The target is a PEP-CTERM sorting domain-containing protein from a Phycisphaerales bacterium, and the sequence shown may be just one domain of it.

Target sequence: MRIVLAAAAAATMTSAGLAGTGPTVWSGYDYSFSKSAFGSEQDQITDNVAITRGNVAGIFNAVSETSYSSNFSPAGTVWAFGHAADWASLTFDDWQTTVGSNPPSSVGQDMVMWLQTDGIVLDVRFTEWGPGPSNGGSFSYVRATPTPGGAAVLGLAGLGVMRRRRR

The starting design is a 64-residue minibinder: SLEEFKKMRNDYLKNRPKMTGEELEKAVEKLMKYVEKFIKTSENIDDVEEIQKLWEKLDKSSPY

Modelled complex:
């Protein structure tokens, strides 16, 4: 009888709590990525998401896609302007809608990408965008990396709490 | 010919909003190759200048 009650409680927690749980926020050091004109460079962020671009259109997820689909996002991603730590107050949409069908306008702007399968949000800031076919689909961004683990923080904390590496 | 390019360009621009990314990549590659070949082989400098202007307009009009 006790096992039945424990299963019921677990089912209750699973159905309610997990549905309302927010994503993991990445806060690690910046990683810079560039895709060259007419190139094929990809940024593999997780097993489920690799960001890239063809020669002409928008960004897409090379894990599951071979090209961009108009009016959409890289598969499994939604985007907003702002900071990843503020995810609960942001309105997320597909990438093309978020940048107003004008990707060059997002250069230098703080954005957030939500990886839906992974349950991750991370800061992204485009630093270069090659508009039009003549520029061969070049682009660059900087993004957050995974939050350092507790053990890594403790190792640095023995020496590095006073480092103030953010400065 | 310049007239053939104008037709290809107009058809592309008309259909572009409905194209998939793969269709866009293929269509643009075809247009770029046509322009490149036209510039290399045409003896009419006015036509070469016109095709370059038409290409530049297409390029600047990209929503990406």
């Amino acid at each position: 009888m006790r096992i039945v009650l424990a299963a019921a409680a677990a089912a209750t927690m699973t159905s309610a709590g997990l549905a309302g749980t927010g994503p993991t926020v990445w806060s690690g050091y910046d990683y810079s990525f560039s895709k060259s004109a007419f190139g094929s460079e990809q940024d593999q962020i997780t097993d489920n998401v690799a960001i890239t671009r063809g020669n002409v259109a928008g960004i897409f997820n090379a894990v599951s896609e071979t090209s961009y689909s108009s009016n959409f996002s890289p598969a499994g991603t939604v985007w907003a302007f702002g900071h990843a730590a503020d995810w609960a107050s942001l309105t997320f949409d597909d990438w093309q809608t978020t940048v107003g069908s004008n990707p060059p306008s997002s250069v230098g702007q703080d954005m957030v990408m939500w990886l839906q399968t992974d349950g991750i949000v991370l800061d992204v800031r485009f630093t270069e965008w090659g508009p039009g076919p003549s520029n061969g689909g070049s682009f660059s961004y900087v993004r957050a990396t995974p939050t350092p683990g507790g053990a890594a923080v403790l190792g640095l904390a023995g020496l590095g709490v006073m480092r103030r590496r953010r400065r | 010919s310049l007239e053939e390019f104008k037709k290809m360009r107009n058809d592309y621009l008309k259909n572009r909003p409905k194209m998939t990314g793969e269709e866009l990549e293929k269509a643009v590659e075809k247009l770029m190759k046509y322009v490149e070949k036209f510039i290399k082989t045409s003896e009419n400098i006015d036509d070469v200048e016109e095709i370059q202007k038409l290409w530049e307009k297409l390029d600047k009009s990209s929503p990406y």

The site is made mostly of target loops, including F38, R53 to G58, S67, Y68, S101, P131 and G132. Helical residues W95, Q96, P103, P133 and S134 and strand residues W129 and G130 complete it. The binder meets this surface with its second helix, third helix and C-terminal tail. All structures here are predicted, and effects on binding are judged from those models rather than measured. Each step makes one replacement in the parent sequence, the best design up to that point.

## Step 1: G21V

Binder G21, in the second helix, only grazes target S67 and Y68. G21V comes out far behind in the prediction, and the model cannot place the binder reliably. The helix probably passes too close to the target here to leave room for a branched side chain.

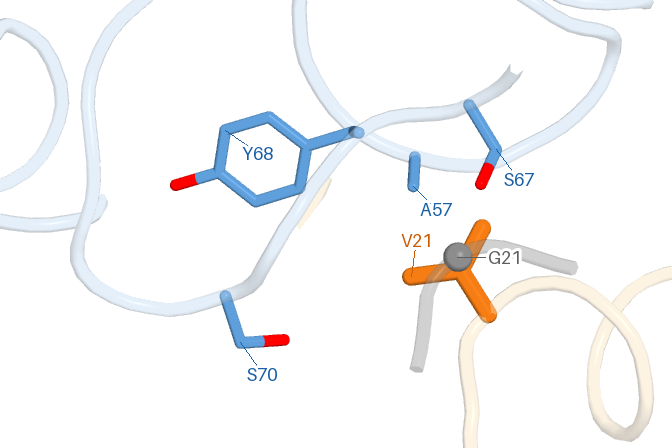
G21V near target A57, S67, Y68 and S70, with the old side chain in gray, the new one in orange and target residues in blue. Each close-up shows one of several predicted models, with close polar atoms joined by dashes; the discussion ignores those that don't recur across predictions.

## Step 2: S62N

Binder S62 lies in the tail, in faint contact with target V56, G132 and P133. S62N is predicted to be harmless, with no clear benefit. The asparagine hydrogen-bonds to the backbone of target V56 and rests against G132 and P133, but those gains may only repay the cost of taking a polar group out of water. The parent sequence keeps S62.

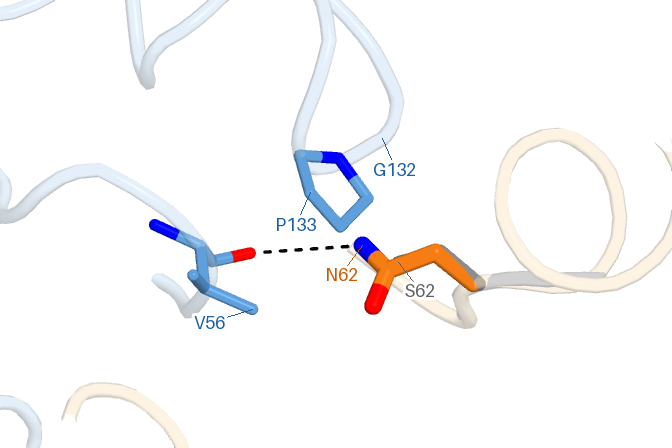
S62N beside target V56, G132 and P133.

## Step 3: V28T

Binder V28, in the second helix, sits against target V56 and P133. V28T is predicted to strengthen binding and enters the parent sequence. Threonine, similar in shape but bearing a hydroxyl, keeps the same partners. Elsewhere, binder L24 now reaches target V56, binder E25 hydrogen-bonds to the backbone of target A57, and binder M32 meets target P133. The benefit seems to come from the whole helix settling more closely onto the site.

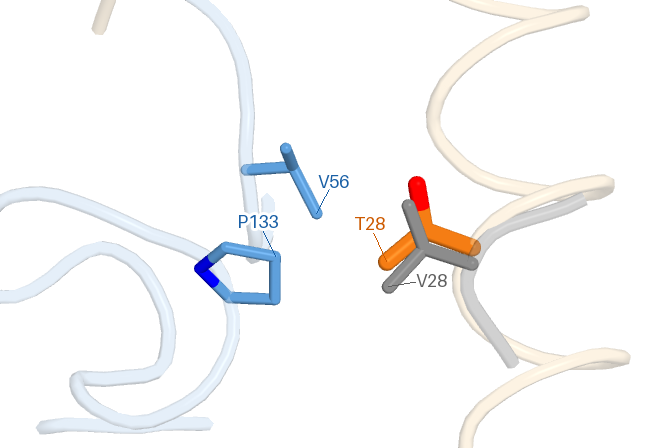
V28T with target V56 and P133.

## Step 4: E25Q

Binder E25, in the second helix, lies along target G54, N55 and V56 and hydrogen-bonds to the backbone of N55, V56 and A57. With E25Q the design is much less likely to bind, by the model, which finds no dependable arrangement for the complex. Glutamine is nearly the same size, so the likely loss is the charged carboxylate, well suited to accepting hydrogen bonds from a run of backbone NH groups.

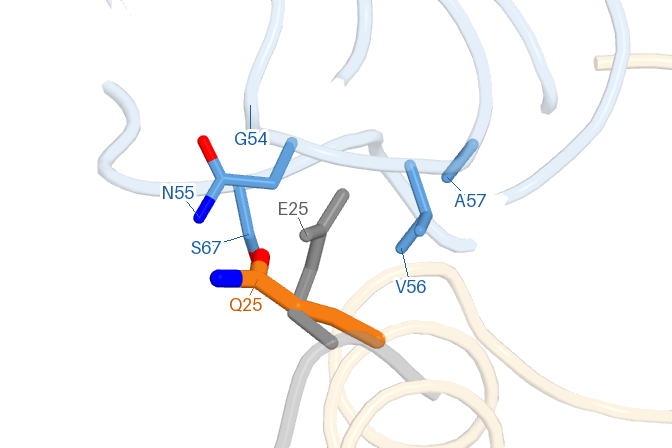
E25Q by target G54, N55, V56, A57 and S67.

## Step 5: Y64E

Y64, the binder's last residue, rests on target A57, G58 and Y68, hydrogen-bonds to Q96, and pairs backbone to backbone with G132. Y64E is predicted to be very harmful, leaving the binder's position uncertain. Glutamate probably cannot fill the space of the ring, and it brings a charge into largely nonpolar surroundings.

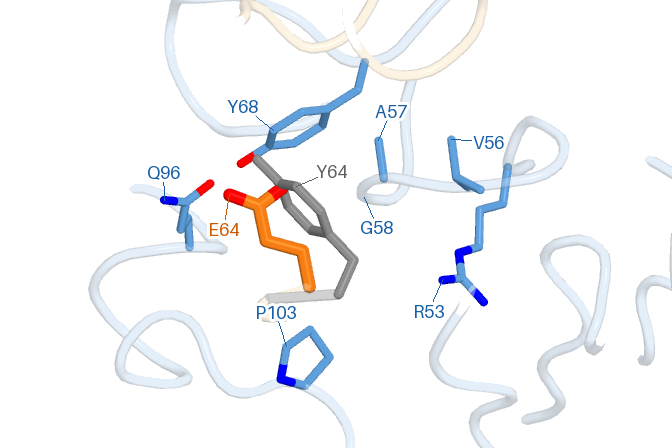
Y64E among target R53, V56, A57, G58, Y68, Q96 and P103.

## Step 6: M32E

Binder M32, farther along the second helix, touches target F38 and P133. M32E is predicted to weaken binding sharply, and no convincing complex emerges. Flexible, nonpolar methionine suits the faces of these rings, whereas a carboxylate would likely give up its water with nothing in return.

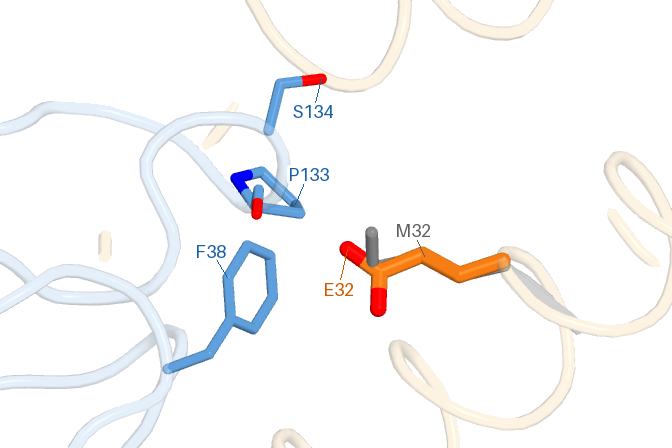
M32E, laid onto the parent's pose, near target F38, P133 and S134.

## Step 7: D59Q

Binder D59, in the third helix, contacts target G132, P133 and S134 and hydrogen-bonds to both the backbone and side chain of S134. D59Q falls far behind in the prediction. Glutamine keeps the hydrogen bonds to target S134 but leaves G132, and the tail shifts. Binder P63 and Y64 make new contacts with target Q96, while Y64 loses target G58 and its backbone bond with G132. A longer, neutral side chain seems to hold this region less well than the short, charged aspartate.

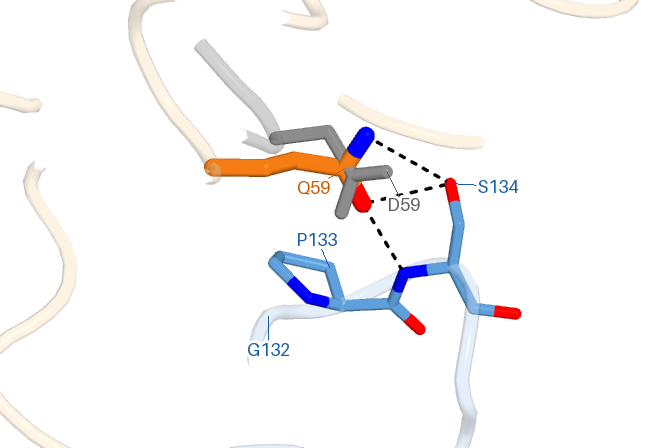
D59Q beside target G132, P133 and S134.

## Step 8: L24W

Binder L24, in the second helix, leans on target V56. L24W comes out ahead in the prediction and is carried forward. The tryptophan covers target A57 as well as V56, and binder Y64 gains a hydrogen bond to target Y68 and contacts with S101 and P103. The broad ring probably shields more of the nonpolar loop and may help seat the tail.

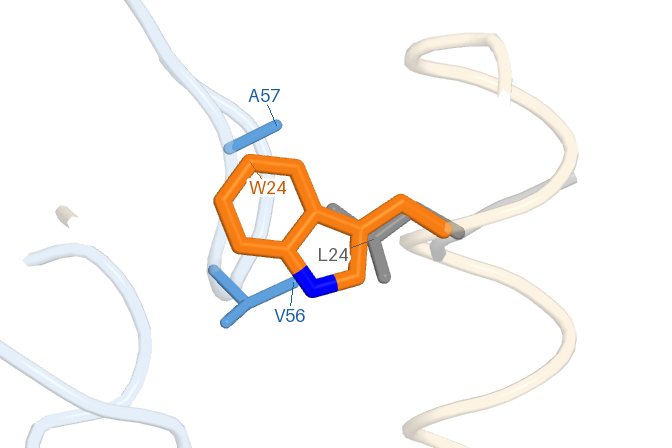
L24W with target V56 and A57.

## Step 9: W55A

Binder W55, in the third helix, lies against target P133 and hydrogen-bonds to S134. W55A makes the design far less likely to bind, by the model, and its placement becomes unreliable. Alanine offers neither a ring to lay against proline nor an NH to donate to serine. Either loss could matter, and removing so much bulk may also loosen the binder's fold.

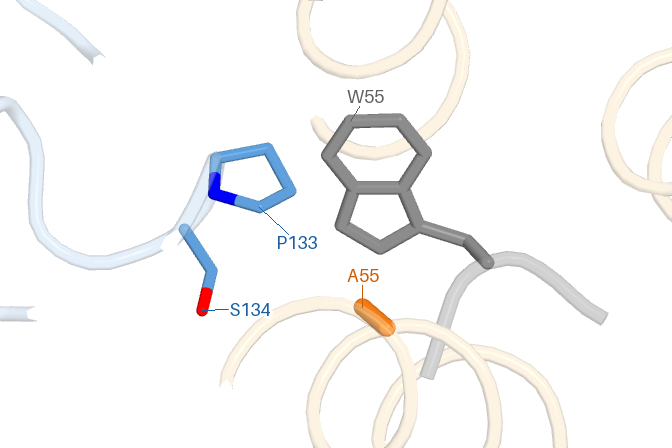
W55A near target P133 and S134.

## Step 10: D59P

In the current parent sequence, binder D59 touches target P133 and S134 and retains its hydrogen bonds to S134. D59P is predicted to be severely harmful, with no well-defined binding position. Proline cannot make the aspartate's side-chain bonds, and it may also distort the third helix just before the tail.

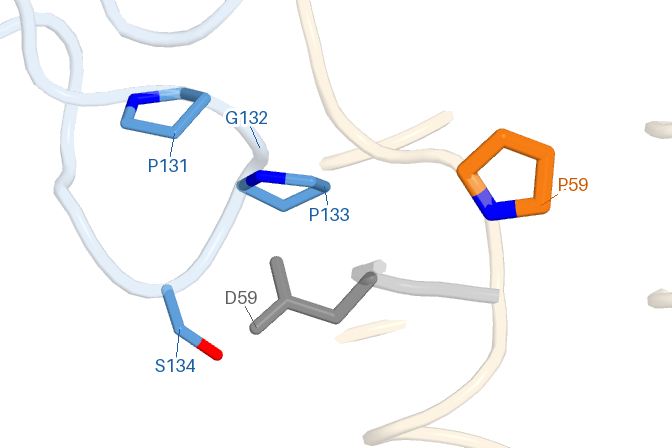
D59P, laid onto the parent's pose, by target P131, G132, P133 and S134.

## Step 11: E25W

Binder E25 now contacts the whole target stretch from G54 to A57, still bonded to the backbone of N55, V56 and A57. E25W is predicted to weaken binding greatly, and the model fails to settle on a complex. Like glutamine, tryptophan lacks the carboxylate this loop appears to need, and its bulk probably adds crowding.

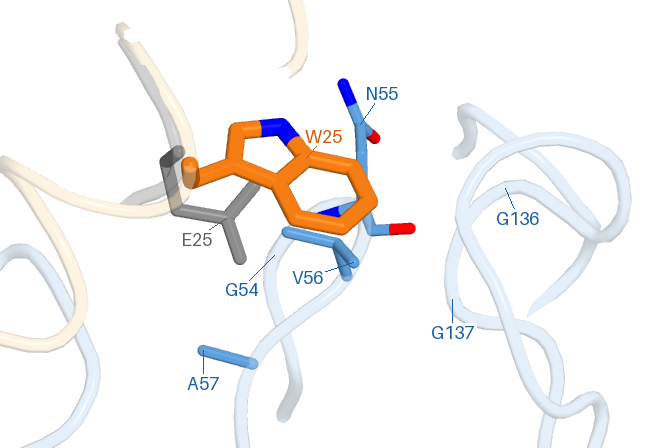
E25W, laid onto the parent's pose, near target G54 to A57, G136 and G137.

## Step 12: Y64F

Binder Y64 now sits among target A57, G58, Y68, S101 and P103, with hydrogen bonds to Y68 and Q96 and the backbone bond to G132. Y64F is predicted to be helpful and joins the parent sequence. Phenylalanine gives up the side-chain hydrogen bonds, keeps the backbone bond and the existing packing, and also presses against target W95 and Q96. The pocket apparently values the ring, which may fit more snugly without its hydroxyl.

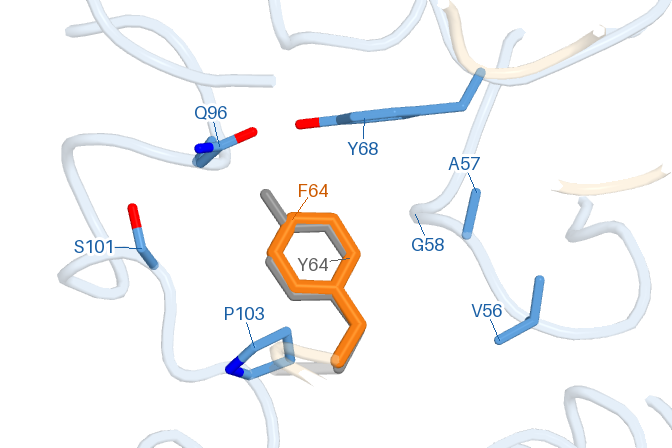
Y64F among target V56, A57, G58, Y68, Q96, S101 and P103.

## Step 13: D59K

Binder D59 remains against target P133 and hydrogen-bonded to S134. D59K ends up far behind in the prediction, without a trustworthy placement on the target. Lysine is long, positive and unable to accept hydrogen bonds through its side chain. Together with glutamine and proline, it suggests that this position needs a compact, negatively charged acceptor.

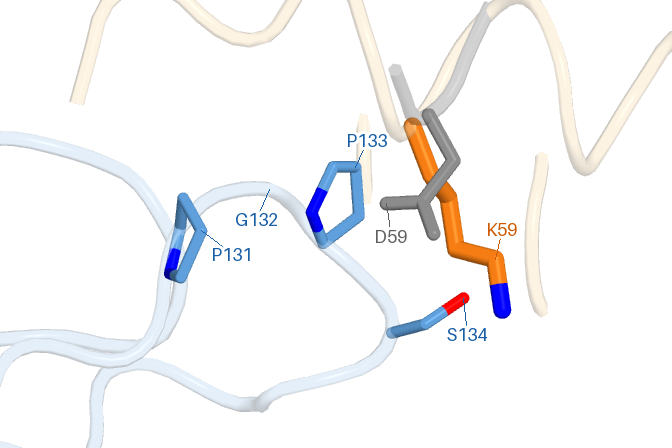
D59K, laid onto the parent's pose, beside target P131, G132, P133 and S134.

## Step 14: M19I

Binder M19, in the loop between the first and second helices, has no lasting contact with the target. With M19I the design is much less likely to bind, by the model, and the complex is poorly defined. The contacts do not explain this. A branched side chain might disturb the turn that positions the second helix.

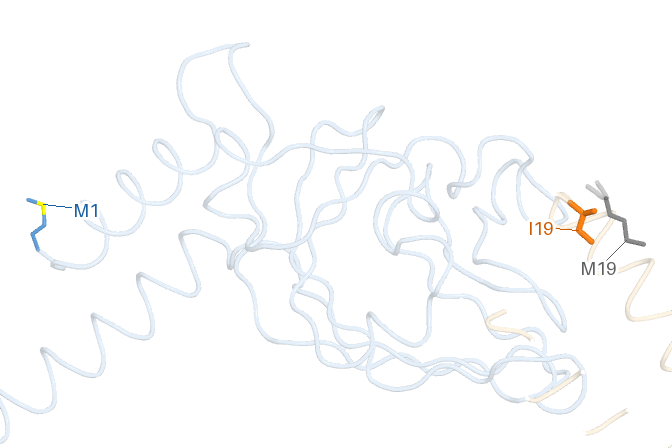
M19I shown with target M1.

## Step 15: P17D

Binder P17, at the end of the first helix, also makes no consistent contact with the target. P17D is predicted to weaken binding substantially. The aspartate stays off the target too, and the only contact lost is between binder F64 and target S101. That hardly accounts for so large an effect, though proline may help set the shape of the following turn.

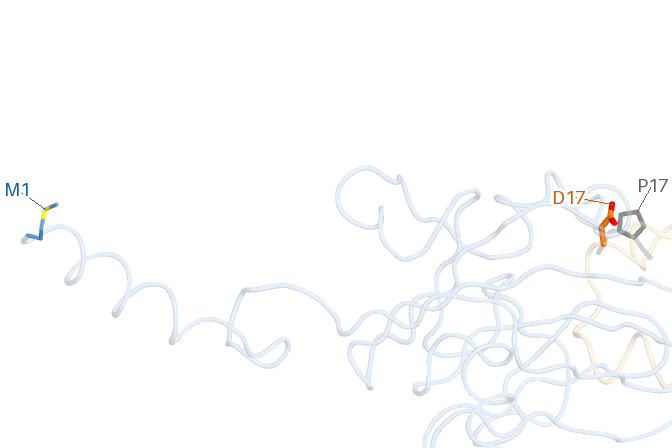
P17D shown with target M1.

## Step 16: F64I

Binder F64 nestles among target A57, G58, Y68, W95, Q96, S101 and P103, with its backbone bonded to G132. F64I comes out behind in the prediction. Isoleucine keeps the backbone bond and target G58, Y68 and P103, and picks up W129, but loses A57, W95, Q96 and S101. A nonpolar side chain evidently does better here than glutamate, yet a flat ring seems to fill the pocket more completely.

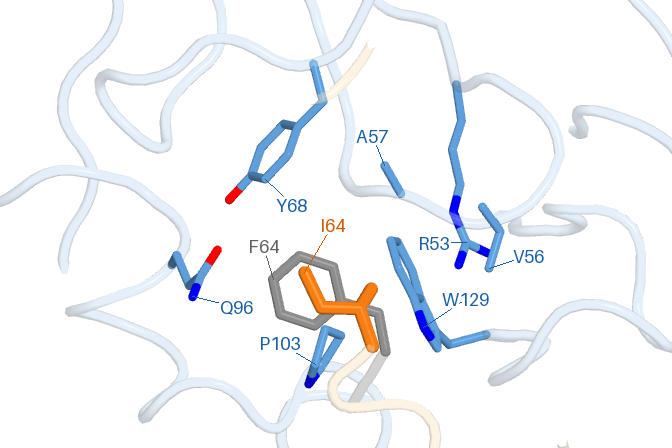
F64I among target R53, V56, A57, Y68, Q96, P103 and W129.

## Step 17: G21L

Binder G21 lightly brushes target A57, S67 and Y68. G21L is predicted to be highly harmful, and the model again cannot locate the binder with any certainty. Leucine branches farther from the backbone than valine and fares as poorly, which points to a simple lack of space.

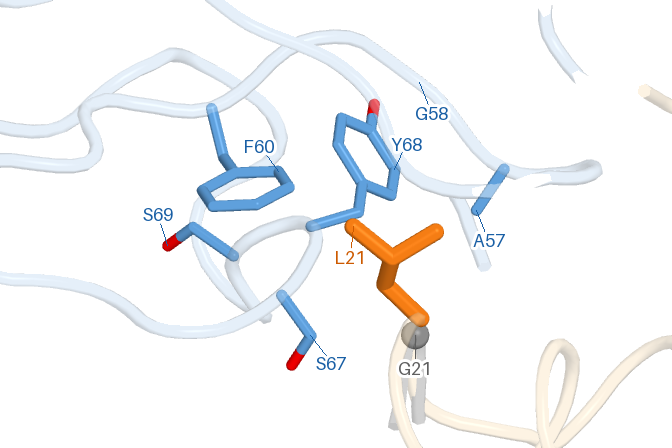
G21L, laid onto the parent's pose, near target A57, G58, F60, S67, Y68 and S69.

## What the predictions favor

The best design carries L24W+V28T+Y64F. It comes out far ahead of the starting design in the prediction, and its interface is modelled with confidence.

Final sequence: SLEEFKKMRNDYLKNRPKMTGEEWEKATEKLMKYVEKFIKTSENIDDVEEIQKLWEKLDKSSPF

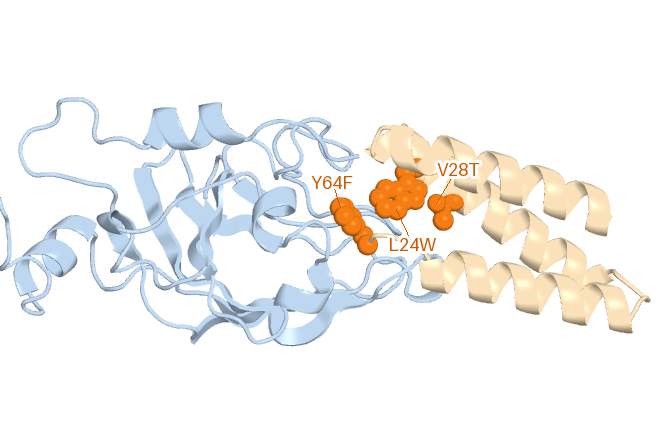
The final complex, with the target in pale blue, the binder in pale orange and side chains that differ from the start as orange spheres.

On the binder's second helix, the predictions favor glutamate at 25 to grip the backbone of target N55 to A57, a broad aromatic at 24 over target V56 and A57, and threonine at 28 between target V56 and P133. Nonpolar methionine at 32 suits target F38 and P133. Glycine at 21 appears to allow a close approach, next to the backbone hydrogen bond from binder E22 to target S67.

On the third helix, they favor tryptophan at 55 and aspartate at 59, both lying against target P133 and hydrogen-bonding to S134. At the tail, binder position 64 does best with phenylalanine, its ring in the pocket lined by target Y68, W95 and P103 and its backbone paired with G132. Binder position 62 accepts serine or asparagine about equally.

The changes to avoid in the binder, by the model, are added bulk at 21, loss of the carboxylate at 25 or 59, a negative side chain at 32 or 64, and loss of the ring at 55 or 64. Binder P17 and M19 are also best left in place, although neither has a steady contact with the target.